# A minibinder on the surface of a YdhG-like domain

The binder covered a broad surface of a bacterial YdhG-like domain-containing protein. This surface combined a polar N-terminal segment, strands rich in aromatic residues, loops bearing arginine and lysine, and the end of a helix. The 77-residue minibinder met it mainly with strands and a long loop.

Target sequence: MGRSRNTTDWTDASVDDFIAGQPSEKVRADSRALIELMSRITGEAPRMWGPTIVGFGSYHYRYASGREGDAPLAAFSPRRPELVIYVTPEALDAETMAGLGKHRATKACVYVKQLDDVNLDVLATLVERSISVAESTYPQDRS

Starting binder: MKIEELKKEPGSAEFKVEFEDDIYIFDVDKDGVNAVLFPSGGIPIPVDADELLSDPKFEDVKKYIEEIFKEVIESLR

Here is the predicted structure of the unmutated complex.
């Protein structure tokens, strides 16, 4: 279904195996902490989104161009040497980002070297806001 | 296909690619490339950059990344 498909999509690959294969115990521990945080916020178990991204939950989007598909409500990638956290720009207000701790941000990603550098309550707020924006933008029939 | 530099800093660069009604935002640093699908007015969707760039139609983007990568490396020295 749909005229276009995402280049990246859900896979059946093991999240546990993916995390176990990361290069250091610190990255593995931080990844498990992100899994705990994002699973709690979304109420969903982690699934692989493509070969290197861990996603949580799902929503269906439809752009004005007619492009449509599914996407994770929350996602991260344990990319060395920084963790990549996928958030919508609407969640990235200056006051919140000032309270986050050490990070680098782009239009759609927050990069952190390790979770010890950030305030996890602020990070949870960013993830929650990003989810809320997605749900408001693409209302879903949730049952 | 249109490629537009958005930001360049020591160690990293961000650029936009427009191709057939799709908009992609790429981030490049010394450790690799990250990408999202990000049409105007939409929500960014994570994309595995290596999978995306394996498509021959993105060859011009691969060449642009190679040029940025050289600049990013030089800015770190």
């Amino acid at each position: 279904m749909g005229r276009s498909r995402n280049t990246t999509d859900w896979t059946d690959a093991s999240v546990d195996d993916f995390i176990a294969g990361q290069p250091s115990e610190k990255v593995r521990a931080d990844s498990r902490a992100l899994i705990e945080l994002m699973s709690r916020i979304t109420g969903e178990a982690p699934r692989m989104w493509g070969p290197t991204i861990v996603g949580f939950g799902s929503y269906h989007y439809r752009y004005a161009s007619g492009r449509e598909g599914d996407a994770p409500l929350a996602a991260f990638s344990p990319r060395r040497p920084e963790l990549v956290i996928y958030v919508t720009p609407e969640a990235l207000d200056a006051e919140t980002m000032a309270g986050l701790g050490k990070h680098r941000a782009t239009k759609a990603c927050v990069y952190v070297k390790q979770l010890d550098d950030v305030n996890l309550d602020v990070l949870a707020t960013l993830v929650e806001r990003s989810i809320s924006v997605a749900e408001s933008t693409y209302p879903q029939d949730r049952s | 296909m249109k490629i537009e530099e958005l930001k360049k800093e020591p160690g990293s660069a961000e650029f936009k690619v427009e191709f057939e009604d799709d908009i992609y935002i790429f981030d490049v640093d010394k450790d690799g490339v990250n990408a999202v699908l990000f049409p105007s007015g939409g929500i960014p969707i994570p994309v595995d950059a290596d999978e995306l760039l394996s498509d021959p139609k993105f060859e011009d983007v691969k060449k642009y990344i190679e040029e940025i990568f050289k600049e990013v490396i030089e800015s770190l020295r």

All structures and binding effects described here, however plausible, were computed rather than measured. A script chose the replacements, and each candidate was compared with its parent sequence, the best design up to that point. Replaced residues belong to the binder, and their contact partners to the target.

## 1. D22E+D31Y+I43V+D48E

Strand residue Asp22 formed a salt bridge with the target's Arg67. In the loops, Asp31 touched Arg80 and Pro81, Ile43 lay against Tyr59 and the target helix, and Asp48 contacted Thr8, Pro51 and Thr52. The variant was annotated as affinity-enhancing in the prediction and became the parent sequence.

Glu22 kept the bridge, Tyr31 rested on Pro81, and Val43 stayed against the helix. Glu48 spread across Gly50 through Ile53, adding hydrogen bonds to the target backbone. Its longer reach plausibly helped, although no replacement was tested alone.

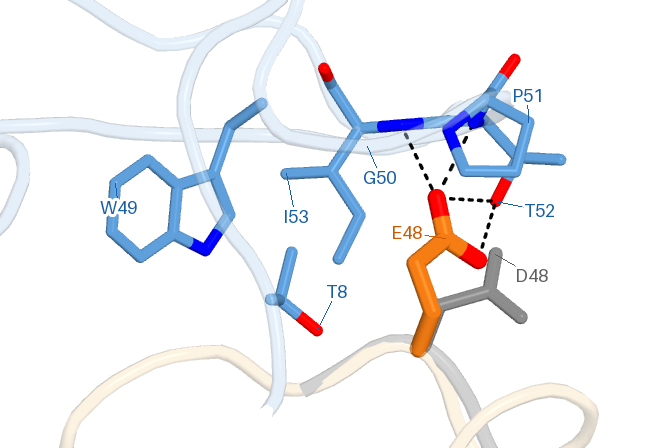
D48E is shown with target Thr8 and Trp49 through Ile53, with the old side chain gray, the new one orange and target residues blue. These views use one predicted model apiece and draw its polar contacts as dashes; only those that persist from model to model count as bonds in the text.

## 2. D27Y+V36Q

On neighboring strands, Asp27 paired with the target's Arg104 and hydrogen-bonded to Tyr111, while Val36 lay against Tyr86 and Ala108. By the model's reckoning, this variant was a weaker binder than its parent.

Tyr27 exchanged the salt bridge for a hydrogen bond. Gln36 bonded to the Ala108 backbone but left Tyr86, perhaps a poor trade for nonpolar packing.

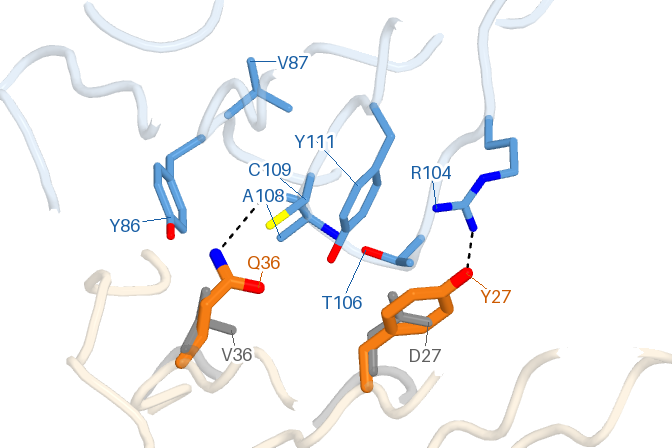
D27Y+V36Q is shown with target Tyr86, Arg104, Ala108 and Tyr111.

## 3. D21E+Y31M+V47F

All were loop positions: Asp21 grazed the target's Ser65, Tyr31 rested on Pro81, and Val47 lay at the edge of Thr8 and Ile53. As a variant of the parent sequence, this candidate was predicted to bind more weakly.

Glu21 changed little, Met31 added a backbone hydrogen bond to Arg80, and Phe47 met Asn6 through Thr8. Binder Asp27 and Val43 lost contacts, however, suggesting that the local gains disturbed the fit elsewhere.

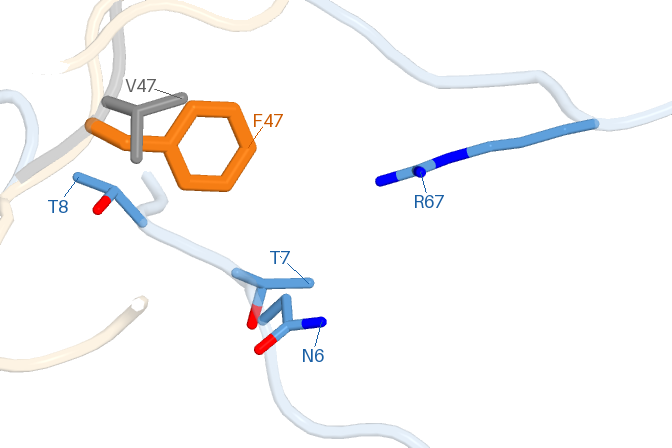
V47F is shown with target Asn6, Thr7, Thr8 and Arg67.

## 4. Y24F+F58N+E59A

Strand residue Tyr24, loop residue Phe58 and helical Glu59 had no persistent contact with the target. Once these replacements were introduced, the binder became tighter in the model, and all were carried forward.

Phe24 now lay against the target's Asn6, and Asn58 hydrogen-bonded to it, as amide side chains readily do. Ala59 remained out of contact. Engaging the N-terminal segment was a likely source of the gain.

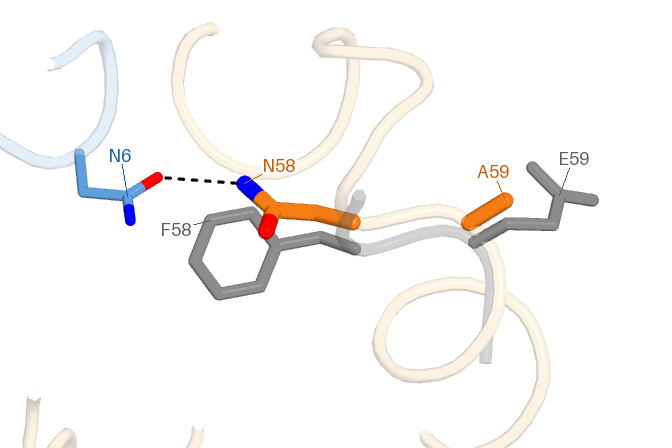
F58N+E59A is shown with target Asn6.

## 5. D29S+P46E

Strand residue Asp29 bridged to the target's Arg104, though close to the like-charged Glu82. Loop residue Pro46 nestled among Ile53, Pro72 and Tyr86, its backbone bonded to Trp49. The variant was annotated as strongly affinity-lowering in the prediction.

The binder shifted, Ser29 made no lasting contact, and Glu46 bonded through its backbone to Thr8. A carboxylate probably suited the nonpolar proline site poorly, though the lost salt bridge may also have mattered.

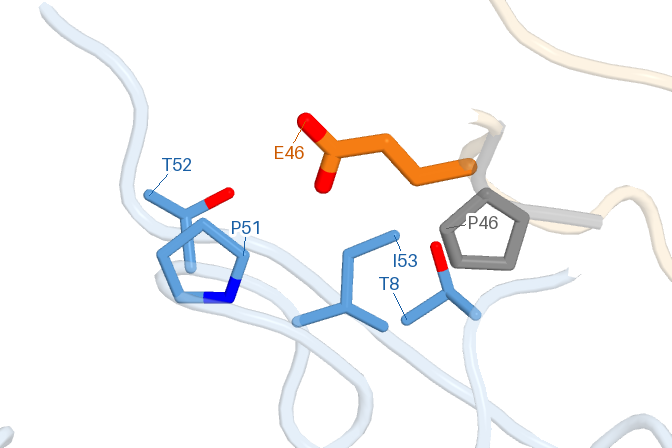
P46E is shown with target Thr8 and Pro51 through Ile53, with the old binder laid onto the new pose.

## 6. D29W+N34A+A35R+P46V

Alongside Asp29 and Pro46, this candidate changed strand residues Asn34, which hydrogen-bonded to the target's Tyr86 and Tyr111, and Ala35, which skimmed Tyr86. By the model's reckoning, it was a far weaker binder than its parent.

No reliable binding arrangement emerged. Valine is nonpolar but lacks proline's backbone constraint; that loss and the removal of polar partners were both possible causes.

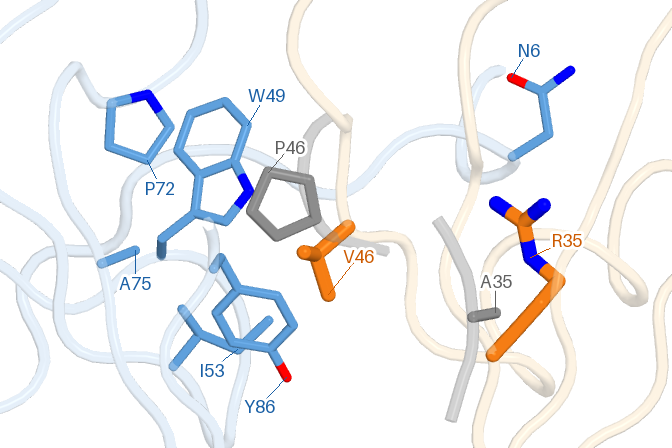
P46V and A35R are shown with target Trp49, Ile53, Pro72 and Tyr86.

## 7. E22D+V33F+P46R+E51Q

Glu22 engaged the target's Asn6 and Arg67, strand residue Val33 brushed Arg79, Pro46 occupied its nonpolar site, and helical Glu51 touched Pro51. As a variant of the parent sequence, the candidate was expected to bind far more weakly.

Again the model could not place the binder with confidence. A long, charged arginine seemed ill suited to the proline's site, but its effect could not be separated from the others.

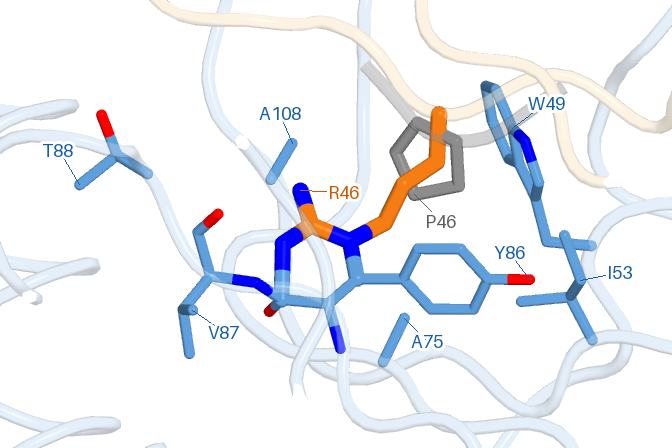
P46R is shown with target Trp49, Ile53 and Tyr86.

## 8. G42D+P44A

In the long loop, Gly42 lightly touched the target's Thr137 and Tyr138, and Pro44 lay against Thr88, Pro89 and Ala108. Once the pair was introduced, the binder became much weaker in the model.

It docked differently, with Asp42 at Thr8 and Ala44 hardly in contact. The loop may have needed glycine's conformational freedom, or more nonpolar bulk than alanine offered.

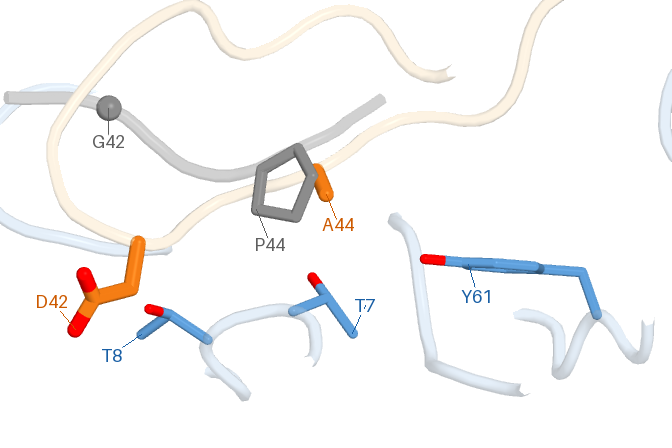
P44A and G42D are shown with target Thr7, Thr8 and Tyr61, with the old binder laid onto the new pose.

## 9. E14H+Y31I+L52D

Strand residue Glu14 touched the target's Thr106 and bonded to the Lys107 backbone. Tyr31 rested on Pro81, and helical Leu52 on Asn6. The variant was annotated as sharply affinity-lowering in the prediction.

His14 lost the hydrogen bond, Ile31 moved to Arg80, and Asp52 gained a salt bridge with Arg67. Binder Pro46 also left Ile53. These modest changes did not readily explain so large a decline.

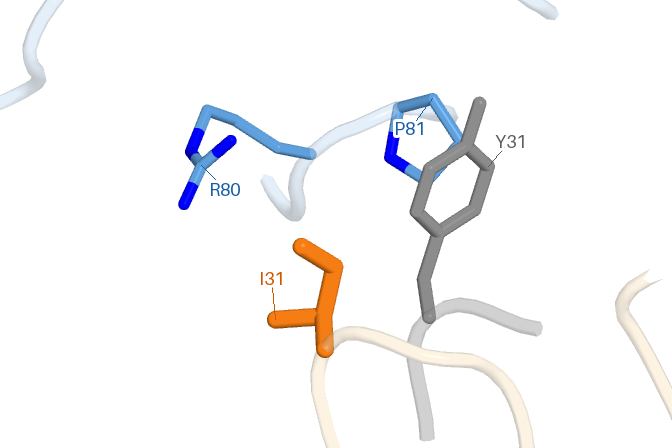
Y31I is shown with target Arg80 and Pro81.

## 10. P39L+V43I+N58Q

Among these loop residues, Pro39 touched the target's Tyr63, Val43 lay against Tyr59, Thr88 and the helix, and Asn58 bonded to Asn6. By the model's reckoning, the variant bound far more weakly than its parent.

Leu39 reached additional tyrosines and Ile43 stayed on the helix, but Gln58 lost its partner. The binder shifted, and its Asp27 left Arg104 and Tyr111. Larger loop side chains may have displaced the strands.

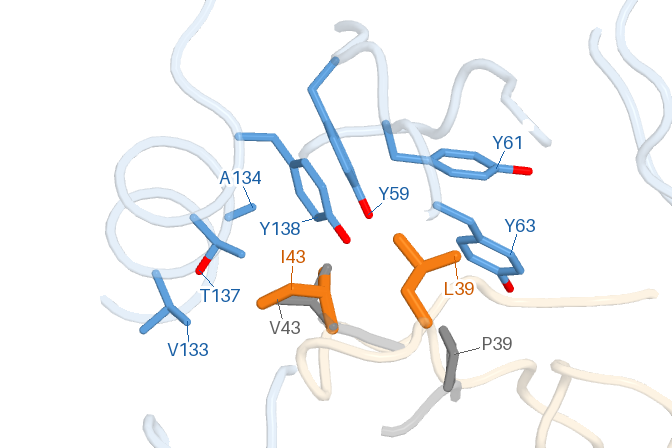
V43I and P39L are shown with target Tyr59, Tyr61, Tyr63, Thr137 and Tyr138.

## 11. F24G+N34F+E48R

Phe24 touched the target's Asn6, Asn34 bonded to Tyr86 and Tyr111, and Glu48 gripped the turn around Thr52. As a variant of the parent sequence, this candidate was a much weaker predicted binder.

The binder shifted, with Gly24 and Arg48 out of steady contact. Phe34 lay against Arg79 and Tyr86 without the former hydrogen bonds. Neither phenylalanine nor arginine can accept such bonds through its side chain, which probably contributed.

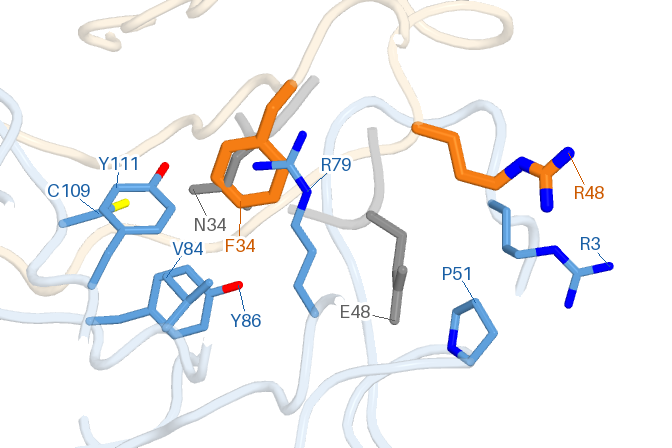
E48R and N34F are shown with target Pro51, Arg79, Tyr86 and Tyr111.

## 12. Y31D+V43I+E48D

This candidate restored the starting residues where Tyr31 met the target's Pro81, Val43 the helix, and Glu48 the turn. Once the reversions were introduced, the binder became weaker in the model.

Asp31 still touched Pro81, and Ile43 covered less of the helix. Asp48 kept a hydrogen bond to Thr52 but no longer reached the Thr52 and Ile53 backbone, supporting the inference that glutamate's length mattered.

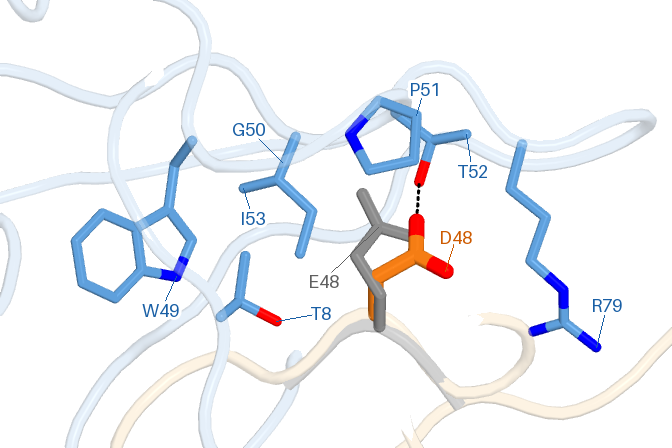
E48D is shown with target Thr8 and Trp49 through Ile53.

## 13. L6Q+D27N+Y31F+K57A

Strand residue Leu6 touched the target's Lys107, Asp27 engaged Arg104, Thr106 and Tyr111, Tyr31 rested on Pro81, and loop residue Lys57 grazed Asn6. The variant was annotated as roughly affinity-preserving in the prediction, and the parent was retained.

Gln6 and Ala57 made little or no contact, Asn27 kept only Thr106, and Phe31 stayed on Pro81. The Asp27 salt bridge and Tyr31 hydroxyl thus seemed dispensable, although new contacts at Tyr63 and Ser65 may have compensated.

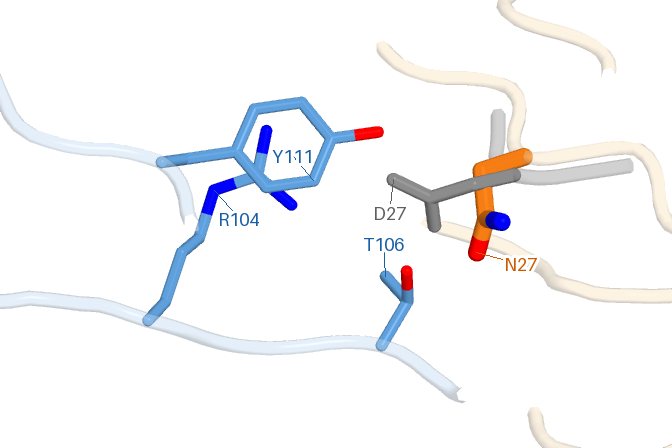
D27N is shown with target Arg104, Thr106 and Tyr111.

## 14. E14Q+E22P

Glu14 bonded to the target's Lys107 backbone, while Glu22 linked Asn6 and Arg67. By the model's reckoning, the variant was a weaker binder than its parent.

Both new residues only skimmed the target. Removing carboxylates from this basic surface was a likely cost, and proline may also have distorted its strand.

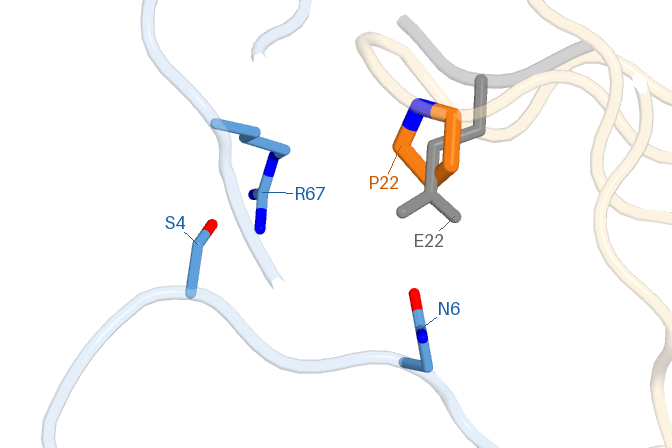
E22P is shown with target Ser4, Asn6 and Arg67.

## 15. S12F+P44V

Strand residue Ser12 scarcely reached the target's Arg104, and Pro44 lay against Thr88, Pro89 and Ala108. As a variant of the parent sequence, this candidate was predicted to bind more strongly, and it became the new parent.

Phe12 settled on Thr106, and Val44 kept Thr88 and Pro89. Binder Glu14 gained hydrogen bonds to Thr106 and the Ala108 backbone, while Asp21 took over the Arg67 bridge. A closer fit around Thr106 may have accounted for the gain, though neither replacement was isolated.

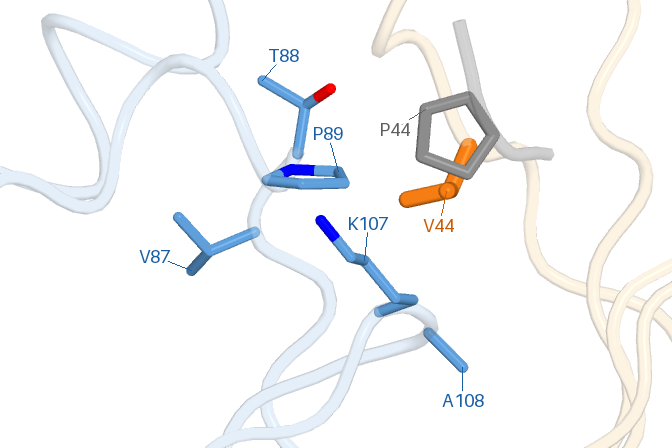
P44V is shown with target Thr88, Pro89 and Ala108.

## 16. E14Q+G41T+V44W+E48L

Glu14 bonded to the target's Thr106 through Ala108, loop residue Gly41 brushed Glu90 and Thr137, Val44 met Thr88 and Pro89, and Glu48 held the turn. Once these replacements were introduced, the binder became far weaker in the model.

Trp44 extended to Lys107 and Ala108, and Thr41 remained peripheral. Gln14 lost its hydrogen bonds, and Leu48 kept only its backbone bond to Thr8. Added packing apparently could not replace the polar anchors.

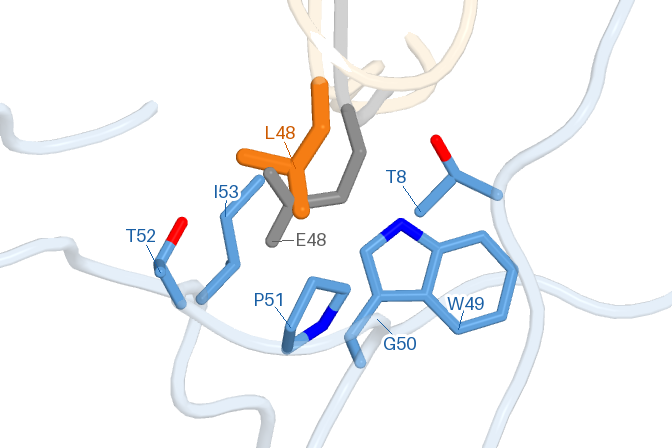
E48L is shown with target Thr8 and Trp49 through Ile53.

## 17. V36Y+P46Y

Val36 and Pro46 both lay against the target's Tyr86, with the proline also meeting Trp49, Ile53 and Pro72. The variant was annotated as strongly affinity-lowering in the prediction.

No dependable complex was obtained. The large rings probably overcrowded a region fitted to compact side chains.

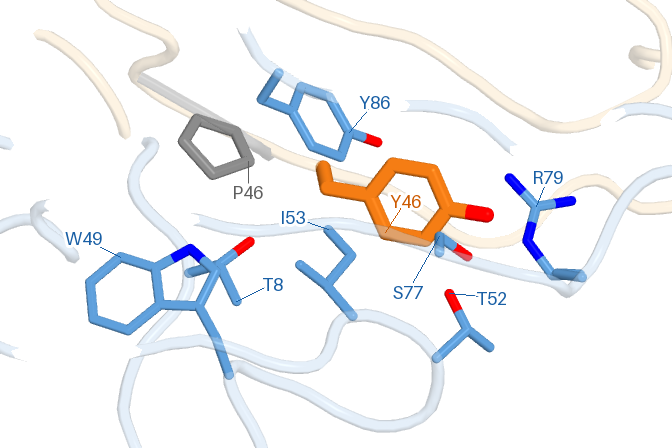
P46Y is shown with target Trp49, Ile53 and Tyr86, with the variant laid onto the earlier design's pose.

## The resulting design and the target's preferences

Candidate 15 was the best overall, with a confidently modelled interface and far better predicted binding than the starting design. It carried S12F+D22E+Y24F+D31Y+I43V+P44V+D48E+F58N+E59A.

Final binder: MKIEELKKEPGFAEFKVEFEDEIFIFDVDKYGVNAVLFPSGGVVIPVEADELLSDPKNADVKKYIEEIFKEVIESLR

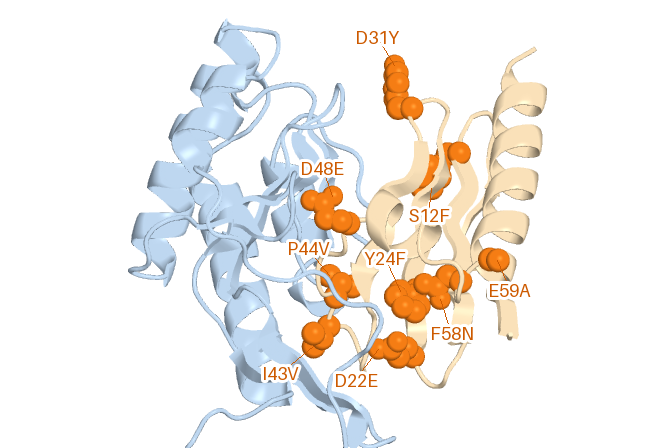
The whole final complex is shown with the target pale blue, the binder pale orange and side chains that differ from the start as orange spheres.

The predictions favored a compact, nonpolar binder loop surrounded by polar anchors. At its center, Pro46 fitted among the target's Trp49, Ile53, Pro72 and Tyr86. Every candidate replacing it fared far worse, although each carried other changes. Binder Val36, Val43 and Val44 supplied modest bulk nearby, and Pro39 and Gly42 appeared best left in place.

Around this core, the predictions favored binder Glu48 for the target backbone at Thr52 and Ile53, Glu14 for Thr106 through Ala108, and Asn34 for Tyr86 and Tyr111. They also favored acidic residues at binder positions 21 and 22, near the target's Arg67. At the margins, binder Phe12 met Thr106, Phe24 and Asn58 met Asn6, and an aromatic ring at position 31 met Pro81.

The changes to avoid, on this computed evidence, were charge or large rings at binder position 46, very small or very large side chains at 44, and loss of the hydrogen-bond acceptors at 14, 34 and 48. New contacts seldom paid when established ones were given up for them.